# Side-chain swaps in an antibody Fv against a DUF1844 protein

The target is a DUF1844 domain-containing protein from Myxococcota.

Target sequence: MAEQSVALGPVDFSTHVLSLASTALIAIGKMPAPDGEPHPVDLETGRHLIDVLGMLEVKTKGNLDEAESKLLGSLIYDLRVAFVDAQKTHGAT

Starting Fv, with heavy (H:) and light (L:) chains each numbered sequentially: VH: QVQLVQSGAEVKKPGSSVKVSCKASGGTFNDFSVHWVRQAPGQGLEWIGRIVLYNGKTNYNQKFKGRATITADKSTSTAYMELSSLRSEDTAVYYCARESHNYLLGFDYWGQGTLVTVSS VL: QIQLTQSPSSLSASVGDRVTITCSASSSIYFLYWYQQKPGKAPKAWIYYTSYLQSGVPSRFSGSGSGTDYTLTISSLQPEDFATYYCQQIQSLPYTFGGGTKVEIK

Co-folded model of the target and the binder:
């Protein structure tokens, strides 16, 4: 019998952006999916999630503490680099 | 707060099997993977495999495929690792560790370790 | 599989020294993790996402790197820092660890 509810971790900004970043990495084939199943690479979803993080950076400017700001900036940079690499490997056919 | 408590030390003969338990408490069992890592005396850390708790999916380091079996019992919040056909080089401390799939934290909680000694 | 090579395998240092440990990956990775282990104890999460310190880790610790080359640095070694440090990747299965770097008192 499978559990239908998903237990969510504590809600804070850093946790939320890490969750978005991990989802983006899974979508572009850079991390294994949490269910242990193979998933096709989905560059469109990956791009969308990276864009969401970029939007959050703009909307939160001036309202993040130093650690939050550094984390978000680092995640966006690393994800953009990862996305370019994924395009080279799995780009449009 | 999450805590992982492992079963006690074991002394085994070559060719036998061992089953180590890892009981989780103080958290939500189903949101994680449980990993097994071993450390031979004076040596480094070696990943054995994992179980994804919500669907039971397992992945093994190829070195242990065929000898290691990882299972979980949701009703007792306990994961298990069984290693068969034991040899002297399997003497090690066996750790369980938790990985949260919602965070990029790596292995954030570890059990205390279970010493398994395989003596000829 | 992605292999991680730590260097040095051991080092001796005095309190107050700056210590640098390296971890080299056999192919490019995006994130690296570090663990501290003291004798007879389980490893502890120490640094995640290459450079982000786990709660309770002193600010004298730092992590950096990208691609295949990563470092853990202790700016001024303290007595409680004598331990073995392991790097780890979680980018692809099987997950792998570096061979460890033992930091000892000179």
């Amino acid at each position: 019998m499978a559990e239908q509810s998903v237990a969510l971790g504590p809600v804070d900004f850093s946790t939320h952006v890490l969750s978005l970043a991990s989802t983006a990495l899974i979508a572009i084939g850079k991390m294994p999916a949490p269910d242990g199943e193979p998933h096709p690479v989905d560059l469109e979803t990956g791009r969308h999630l990276i864009d969401v993080l970029g939007m959050l950076e703009v909307k939160t400017k001036g309202n993040l503490d130093e650690a939050e700001s550094k984390l978000l900036g680092s995640l966006i940079y690393d994800l953009r680099v990862a996305f370019v690499d994924a395009q080279k490997t799995h780009g449009a056919t | 707060q999450v805590q992982l408590v492992q079963s006690g030390a074991e002394v085994k003969k070559p060719g036998s099997s061992v089953k180590v338990s890892c009981k989780a408490s103080g958290g939500t069992f189903n949101d994680f993977s449980v990993h097994w890592v071993r450390q031979a005396p004076g040596q480094g850390l070696e990943w054995i495999g994992r179980i994804v708790l919500y669907n039971g999916k397992t992945n093994y380091n190829q070195k242990f495929k065929g000898r290691a079996t990882i299972t979980a019992d949701k009703s007792t919040s306990t994961a298990y690792m069984e290693l068969s056909s034991l040899r002297s080089e399997d003497t090690a401390v066996y750790y369980c560790a938790r990985e949260s799939h919602n965070y990029l934290l790596g292995f954030d909680y570890w059990g205390q370790g279970t010493l398994v000694t395989v003596s000829s | 599989q992605i292999q991680l090579t730590q260097s040095p395998s051991s080092l001796s240092a005095s309190v107050g020294d700056r210590v640098t440990i390296t971890c080299s990956a056999s192919s490019s990775i995006y994130f690296l993790y570090w663990y501290q282990q003291k004798p007879g104890k389980a490893p502890k999460a120490w640094i995640y996402y290459t450079s982000y310190l786990q709660s309770g880790v002193p600010s004298r610790f730092s992590g950096s790197g990208s691609g295949t080359d990563y470092t853990l640095t202790i700016s001024s070694l303290q007595p409680e820092d004598f331990a073995t440090y392991y790097c780890q990747q979680i980018q692809s299965l099987p997950y792998t660890f570096g061979g460890g770097t033992k930091v000892e008192i000179k």

Every structure and binding effect described here is a computed prediction, not a measurement.

## Trial 1: H:arginine 50 to phenylalanine, H:leucine 104 to isoleucine

This pair is computed to be unfavorable against the starting design, which remains the current lead. H:Arg50 grazes target Ala33 and Gly36, while H:Leu104, in CDR-H3, rests against target Leu18, Ser22 and Met31. Isoleucine branches closer to the backbone and may fit less well, but the variant has no reliable pose to show which swap matters.

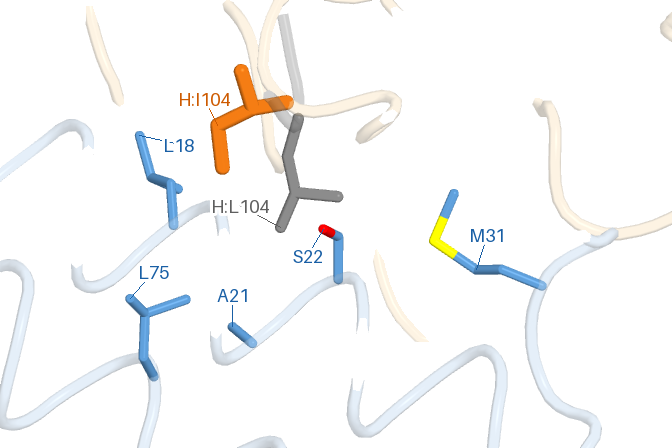
H:leucine 104 to isoleucine, overlaid on the earlier pose near Leu18, Ser22 and Met31, with the old side chain gray, the new orange and target residues blue. Only one of the repeated predictions is pictured each time, with dashes for its possible hydrogen bonds; a bond that most other predictions lack is treated as absent in the text.

## Trial 2: H:aspartate 31 to phenylalanine

The swap brings a predicted loss. H:Asp31, in CDR-H1, has no lasting contact with the target, and the variant cannot be placed with confidence, so contacts leave this result unexplained.

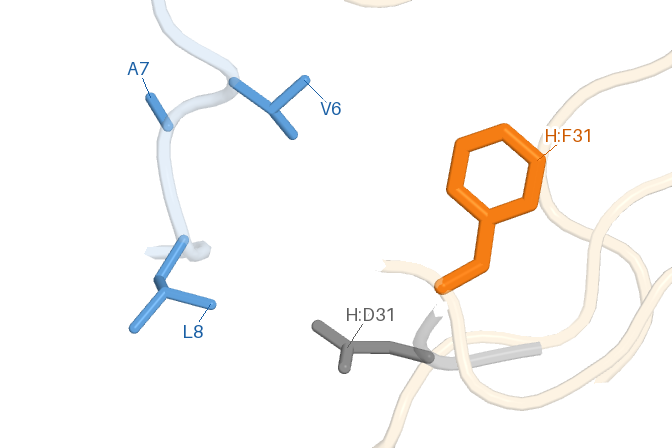
H:aspartate 31 to phenylalanine, with target Val6, Ala7 and Leu8.

## Trial 3: H:valine 52 to methionine, L:phenylalanine 31 to arginine

Together these are computed to be unfavorable. H:Val52 lies against target Pro34 and Asp35, and L:Phe31 covers target Leu25 and Met31. The new pose is uncertain, though a charged arginine would plausibly suit the latter, nonpolar patch poorly.

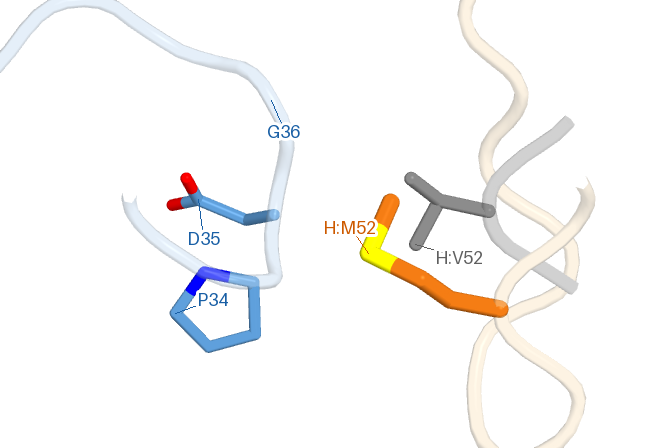
H:valine 52 to methionine, with target Pro34, Asp35 and Gly36.

## Trial 4: H:valine 52 to tyrosine, H:asparagine 102 to phenylalanine, L:phenylalanine 31 to tryptophan

A predicted loss follows. The swaps enlarge two residues already in contact, along with H:Asn102, which only brushes target Leu18 and Ser19. Crowding is possible, but no dependable pose emerges to confirm it.

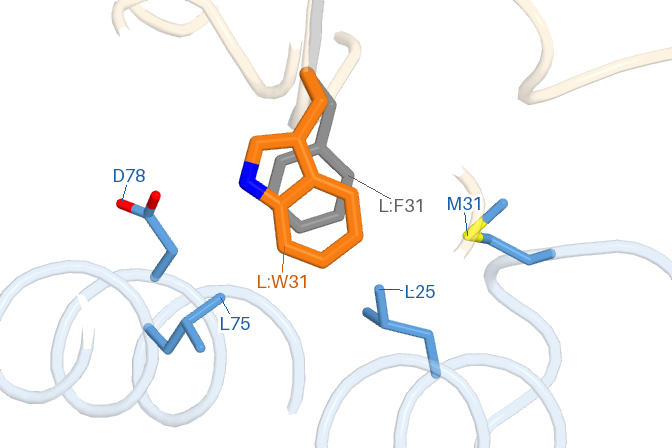
L:phenylalanine 31 to tryptophan, overlaid on the earlier pose, with target Leu25, Met31, Leu75 and Asp78.

## Trial 5: H:tyrosine 103 to serine, L:tyrosine 30 to valine, L:glutamine 91 to tyrosine

Predicted binding is essentially unchanged, although the pose shifts. H:Ser103 gives up the ring's contact with target Thr15 and just reaches Ser22. L:Tyr30 lies against target Lys30, Val81 and Ala82 and hydrogen-bonds to Asp85, whereas valine meets Asp78 instead. L:Tyr91 settles on target Lys30, which glutamine only skims, perhaps offsetting the lost contacts. None of the swaps is kept.

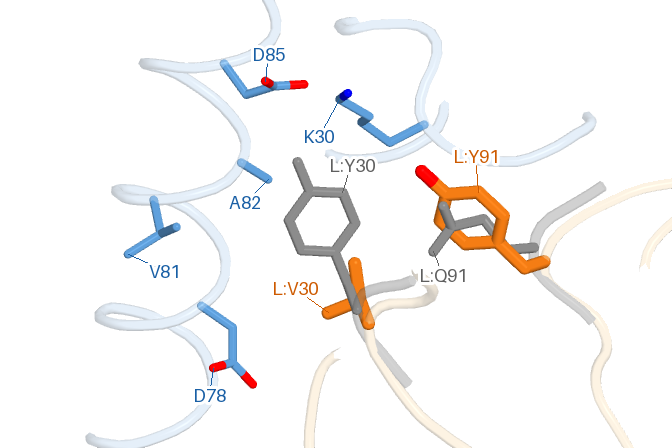
L:tyrosine 30 to valine and L:glutamine 91 to tyrosine, with target Lys30, Asp78 and Asp85.

## Trial 6: H:valine 52 to methionine, H:histidine 101 to isoleucine

The pair is computed to be neutral and is set aside. Methionine keeps valine's contacts and adds target Gly36. Isoleucine loses histidine's contact with target Pro34, while H:Leu105 picks up target Leu18. Tolerance of methionine here casts suspicion on L:Arg31 in trial 3.

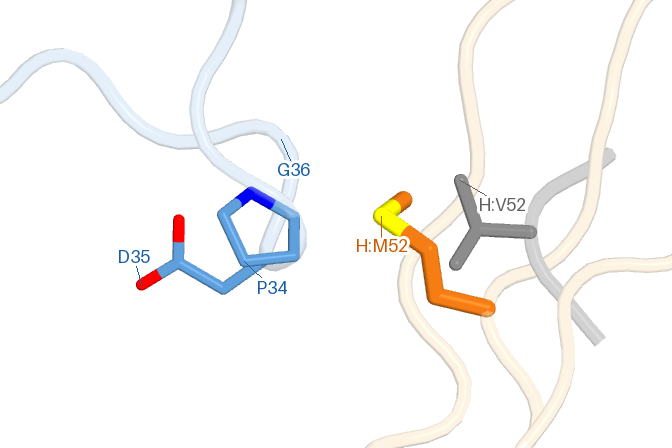
H:valine 52 to methionine, with target Pro34, Asp35 and Gly36.

## Trial 7: H:asparagine 102 to isoleucine, L:glutamine 91 to leucine

These swaps give a predicted gain, and the variant becomes the current lead. Two weakly engaged amides turn aliphatic, and the pose shifts. L:Leu91 sits against target Met31, and the backbone of H:Ile102 hydrogen-bonds to target Ser22.

Nearby, H:His101 gains contact with target Met31 and a hydrogen bond to the Pro32 backbone, while H:Tyr103 reaches target Ser19. Better nonpolar burial may reseat the loops, but neither swap can be credited alone.

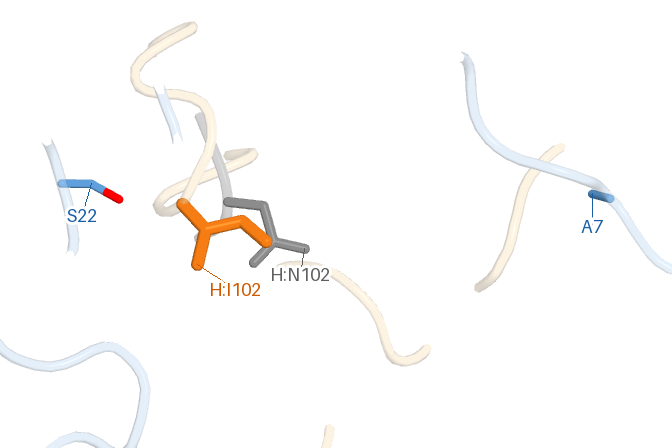
H:asparagine 102 to isoleucine, with target Ala7 and Ser22.

## Trial 8: H:tyrosine 103 to phenylalanine, L:leucine 91 to lysine

Against the new lead, the predicted loss is large. One swap removes a hydroxyl from the ring lying on target Thr15 and Ser19. The other puts a charge where leucine meets target Met31, which could be costly to bury. The variant has no trustworthy pose.

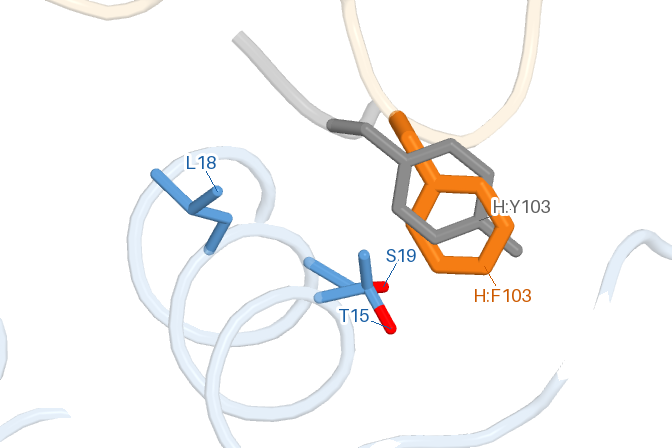
H:tyrosine 103 to phenylalanine, with target Thr15, Leu18 and Ser19.

## Trial 9: H:asparagine 55 to tyrosine, L:tyrosine 30 to arginine

This combination is computed to be strongly unfavorable. Both original residues make hydrogen bonds, H:Asn55 to the backbone of target Asp35 and L:Tyr30 to target Asp85. Disturbing both may be too much, although the new geometry is unresolved.

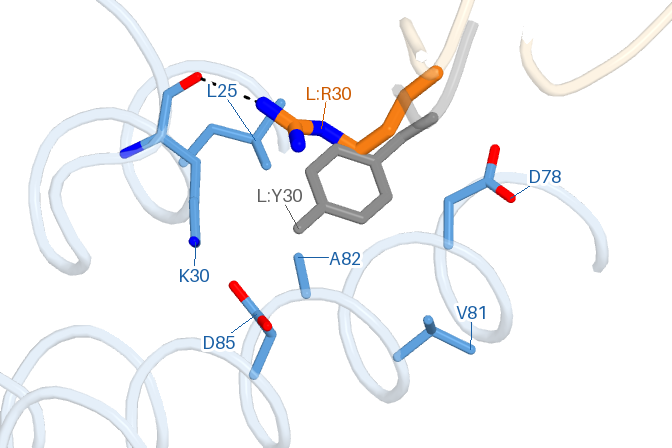
L:tyrosine 30 to arginine, with target Lys30, Ala82 and Asp85.

## Trial 10: H:valine 52 to leucine, H:lysine 57 to arginine, L:isoleucine 90 to valine

These conservative swaps produce a predicted loss. H:Leu52 retains target Asp35 but loses Pro34. H:Arg57 preserves the salt bridge to target Glu37 and adds packing there and on Gly36. L:Val90, like isoleucine, only grazes target Met31 and Pro32. Such small differences offer no clear explanation.

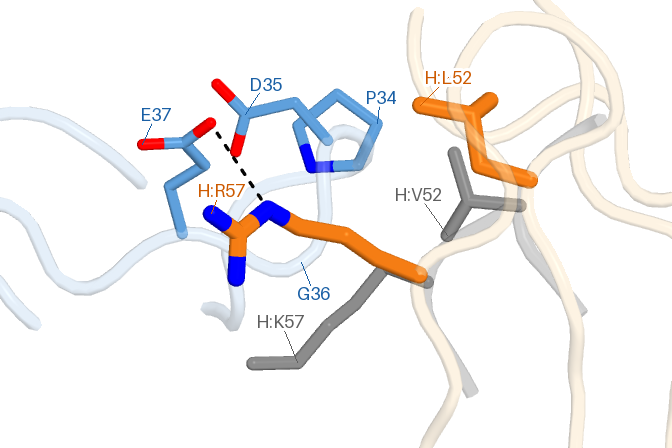
H:lysine 57 to arginine and H:valine 52 to leucine, with target Pro34 through Glu37.

## Trial 11: H:isoleucine 102 to tyrosine, H:leucine 104 to tyrosine, L:tyrosine 30 to tryptophan

The result is a large predicted loss. Bulkier rings replace H:Ile102 and H:Leu104, both beside target Ser22, and L:Tyr30 loses the hydroxyl suited to target Asp85. Without a credible pose, overfilling of the interface remains a conjecture.

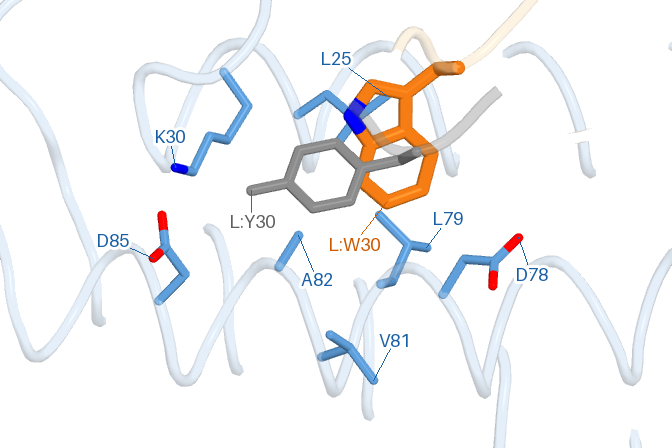
L:tyrosine 30 to tryptophan, with target Lys30, Ala82 and Asp85.

## Trial 12: L:tyrosine 30 to lysine, L:leucine 93 to isoleucine

The two are computed to be highly unfavorable. In the current lead, L:Tyr30 engages target Lys30, Ala82 and Asp85, and L:Leu93 leans on target Pro32. Lysine could pair with the aspartate, but it lacks a ring and might be repelled by target Lys30. Its actual placement is uncertain.

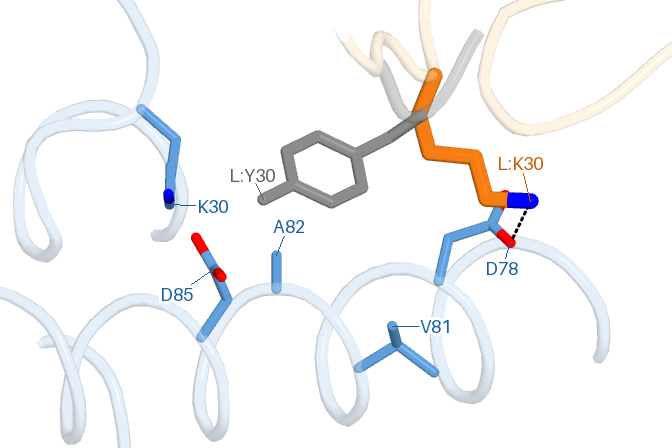
L:tyrosine 30 to lysine, with target Lys30, Ala82 and Asp85.

## Trial 13: H:tyrosine 103 to phenylalanine

Alone, this swap makes no appreciable predicted difference, and the current lead stands. Phenylalanine meets target Thr15 and Ser19 as tyrosine does, so the hydroxyl seems dispensable. That implicates L:Lys91 in the large loss of trial 8.

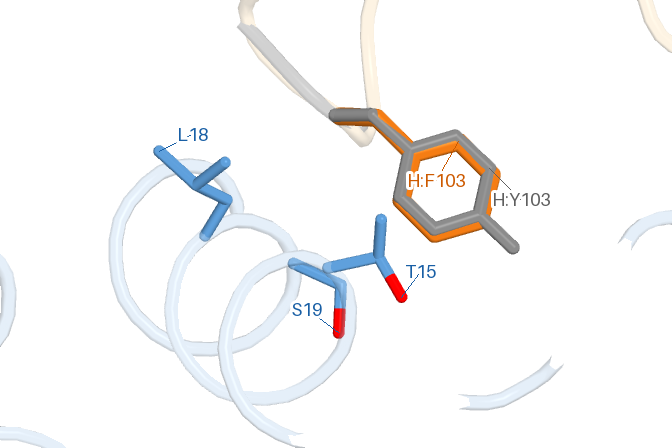
H:tyrosine 103 to phenylalanine, with target Thr15, Leu18 and Ser19.

## Trial 14: H:tyrosine 54 to histidine

The computed effect is neutral, and tyrosine stays. This CDR-H2 ring touches target Asp35, whereas histidine makes no persistent contact, suggesting that the interaction contributes little.

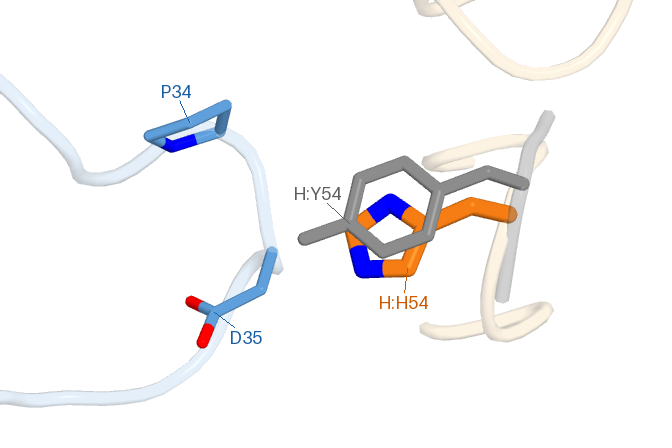
H:tyrosine 54 to histidine, with target Pro34 and Asp35.

## Trial 15: H:tyrosine 103 to proline

Proline is computed to be strongly favorable and enters the current lead. It lies against target Ser22 and Met31 rather than Thr15 and Ser19. Its neighbors gain contacts too, H:Ile102 with target Thr15 and Leu18, and H:Leu104 with target Ala21.

Meanwhile H:Val52 leaves target Pro34, and H:His101 loses target Met31 and its hydrogen bond to Pro32. Proline restricts the backbone, so it may hold CDR-H3 in a shape whose fit to the target helix outweighs those losses.

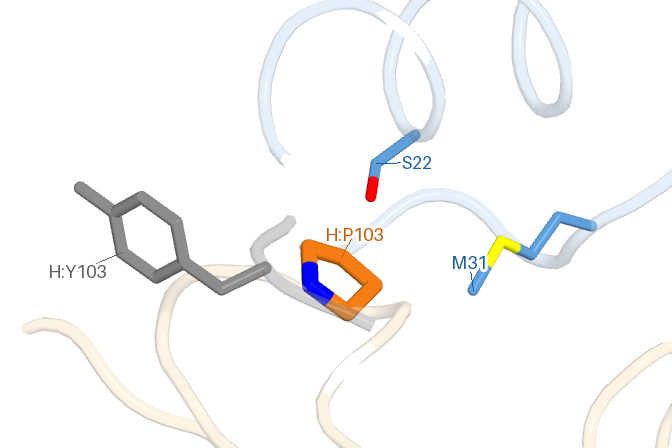
H:tyrosine 103 to proline, with the old binder overlaid on the new pose beside target Ser22 and Met31.

## Trial 16: H:arginine 50 to serine, H:isoleucine 102 to histidine

A large predicted loss results. H:Arg50 by now hydrogen-bonds to the backbone of target Ala33, a link the short serine does not make. H:Ile102 spans target Thr15, Leu18 and Ser19, but the more polar histidine keeps only Thr15.

H:Leu104 also loses target Leu25 and its backbone hydrogen bond to Ser22, and L:Tyr30 loses target Val81. New contacts from H:Val52 to target Pro34 and from L:Tyr49 to target Leu71 apparently cannot compensate.

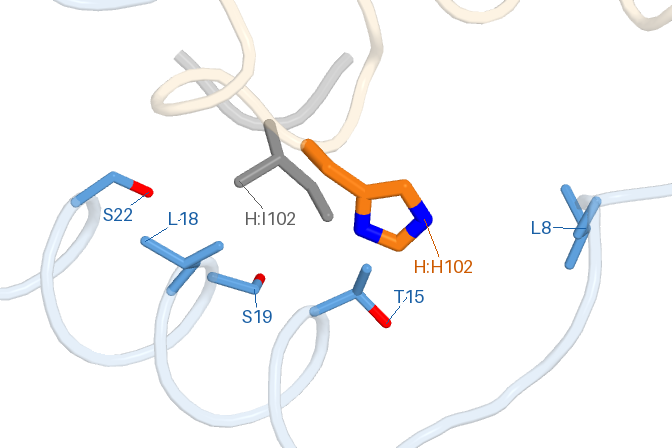
H:isoleucine 102 to histidine, with target Thr15, Leu18, Ser19 and Ser22.

## Trial 17: H:glycine 27 to phenylalanine, H:histidine 101 to leucine, L:tyrosine 52 to histidine

This set yields a predicted gain, and all three swaps are kept. H:Phe27 and H:Leu101 lightly brush target Val6 and Leu8, respectively, where their predecessors make no stable contact. L:His52 stays against target Leu71 but lacks tyrosine's hydrogen bond to its backbone. Added nonpolar contact may help, though these faint changes hardly explain the gain.

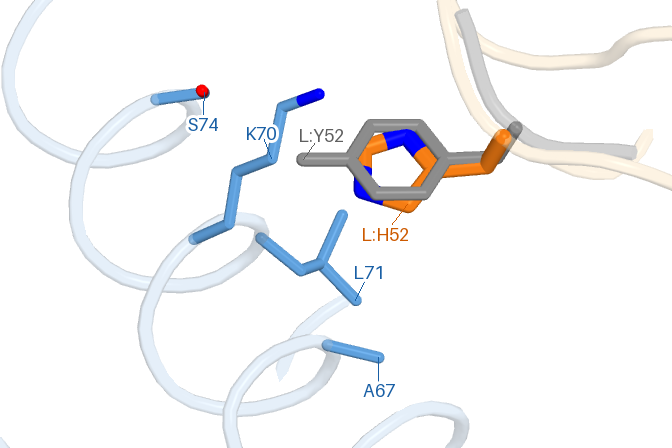
L:tyrosine 52 to histidine, with target Ala67, Lys70, Leu71 and Ser74.

## The resulting design

The best design comes from trial 17, with a large predicted gain over the start and a confidently modelled interface. It carries H:Phe27, H:Leu101, H:Ile102, H:Pro103, L:His52 and L:Leu91.

Final sequence: VH: QVQLVQSGAEVKKPGSSVKVSCKASGFTFNDFSVHWVRQAPGQGLEWIGRIVLYNGKTNYNQKFKGRATITADKSTSTAYMELSSLRSEDTAVYYCARESLIPLLGFDYWGQGTLVTVSS VL: QIQLTQSPSSLSASVGDRVTITCSASSSIYFLYWYQQKPGKAPKAWIYYTSHLQSGVPSRFSGSGSGTDYTLTISSLQPEDFATYYCQQILSLPYTFGGGTKVEIK

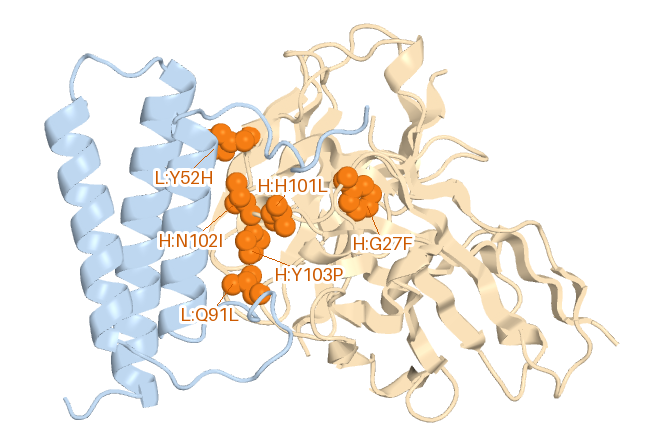
The final complex, with the target pale blue, the binder pale orange and side chains that differ from the start as orange spheres.

## What this target wants

The predictions favor a nonpolar, aliphatic CDR-H3 along the target helix from Thr15 to Leu25, formed by H:Ile102, H:Pro103, H:Leu104 and H:Leu105. Proline is the only swap with a predicted gain on its own. Around target Met31 and Pro32, the favored side chains are also hydrophobic: L:Phe31, L:Ile90, L:Leu91 and L:Leu93.

Polar contacts flank this center. H:Arg50 and H:Asn55 hydrogen-bond to the target backbone at Ala33 and Asp35, and H:Lys57 pairs with target Glu37. L:Tyr49 and L:Tyr30 combine ring packing with hydrogen bonds to target Asp78 and Asp85, although one neutral variant does without L:Tyr30.

The predictions disfavor positive charge near target Met31, most clearly in place of L:Leu91. They also argue against aromatic rings replacing H:Ile102 or H:Leu104, removal of H:Arg50, and charged or larger replacements for L:Tyr30. These last cautions are less certain, because each rests on swaps made in combination.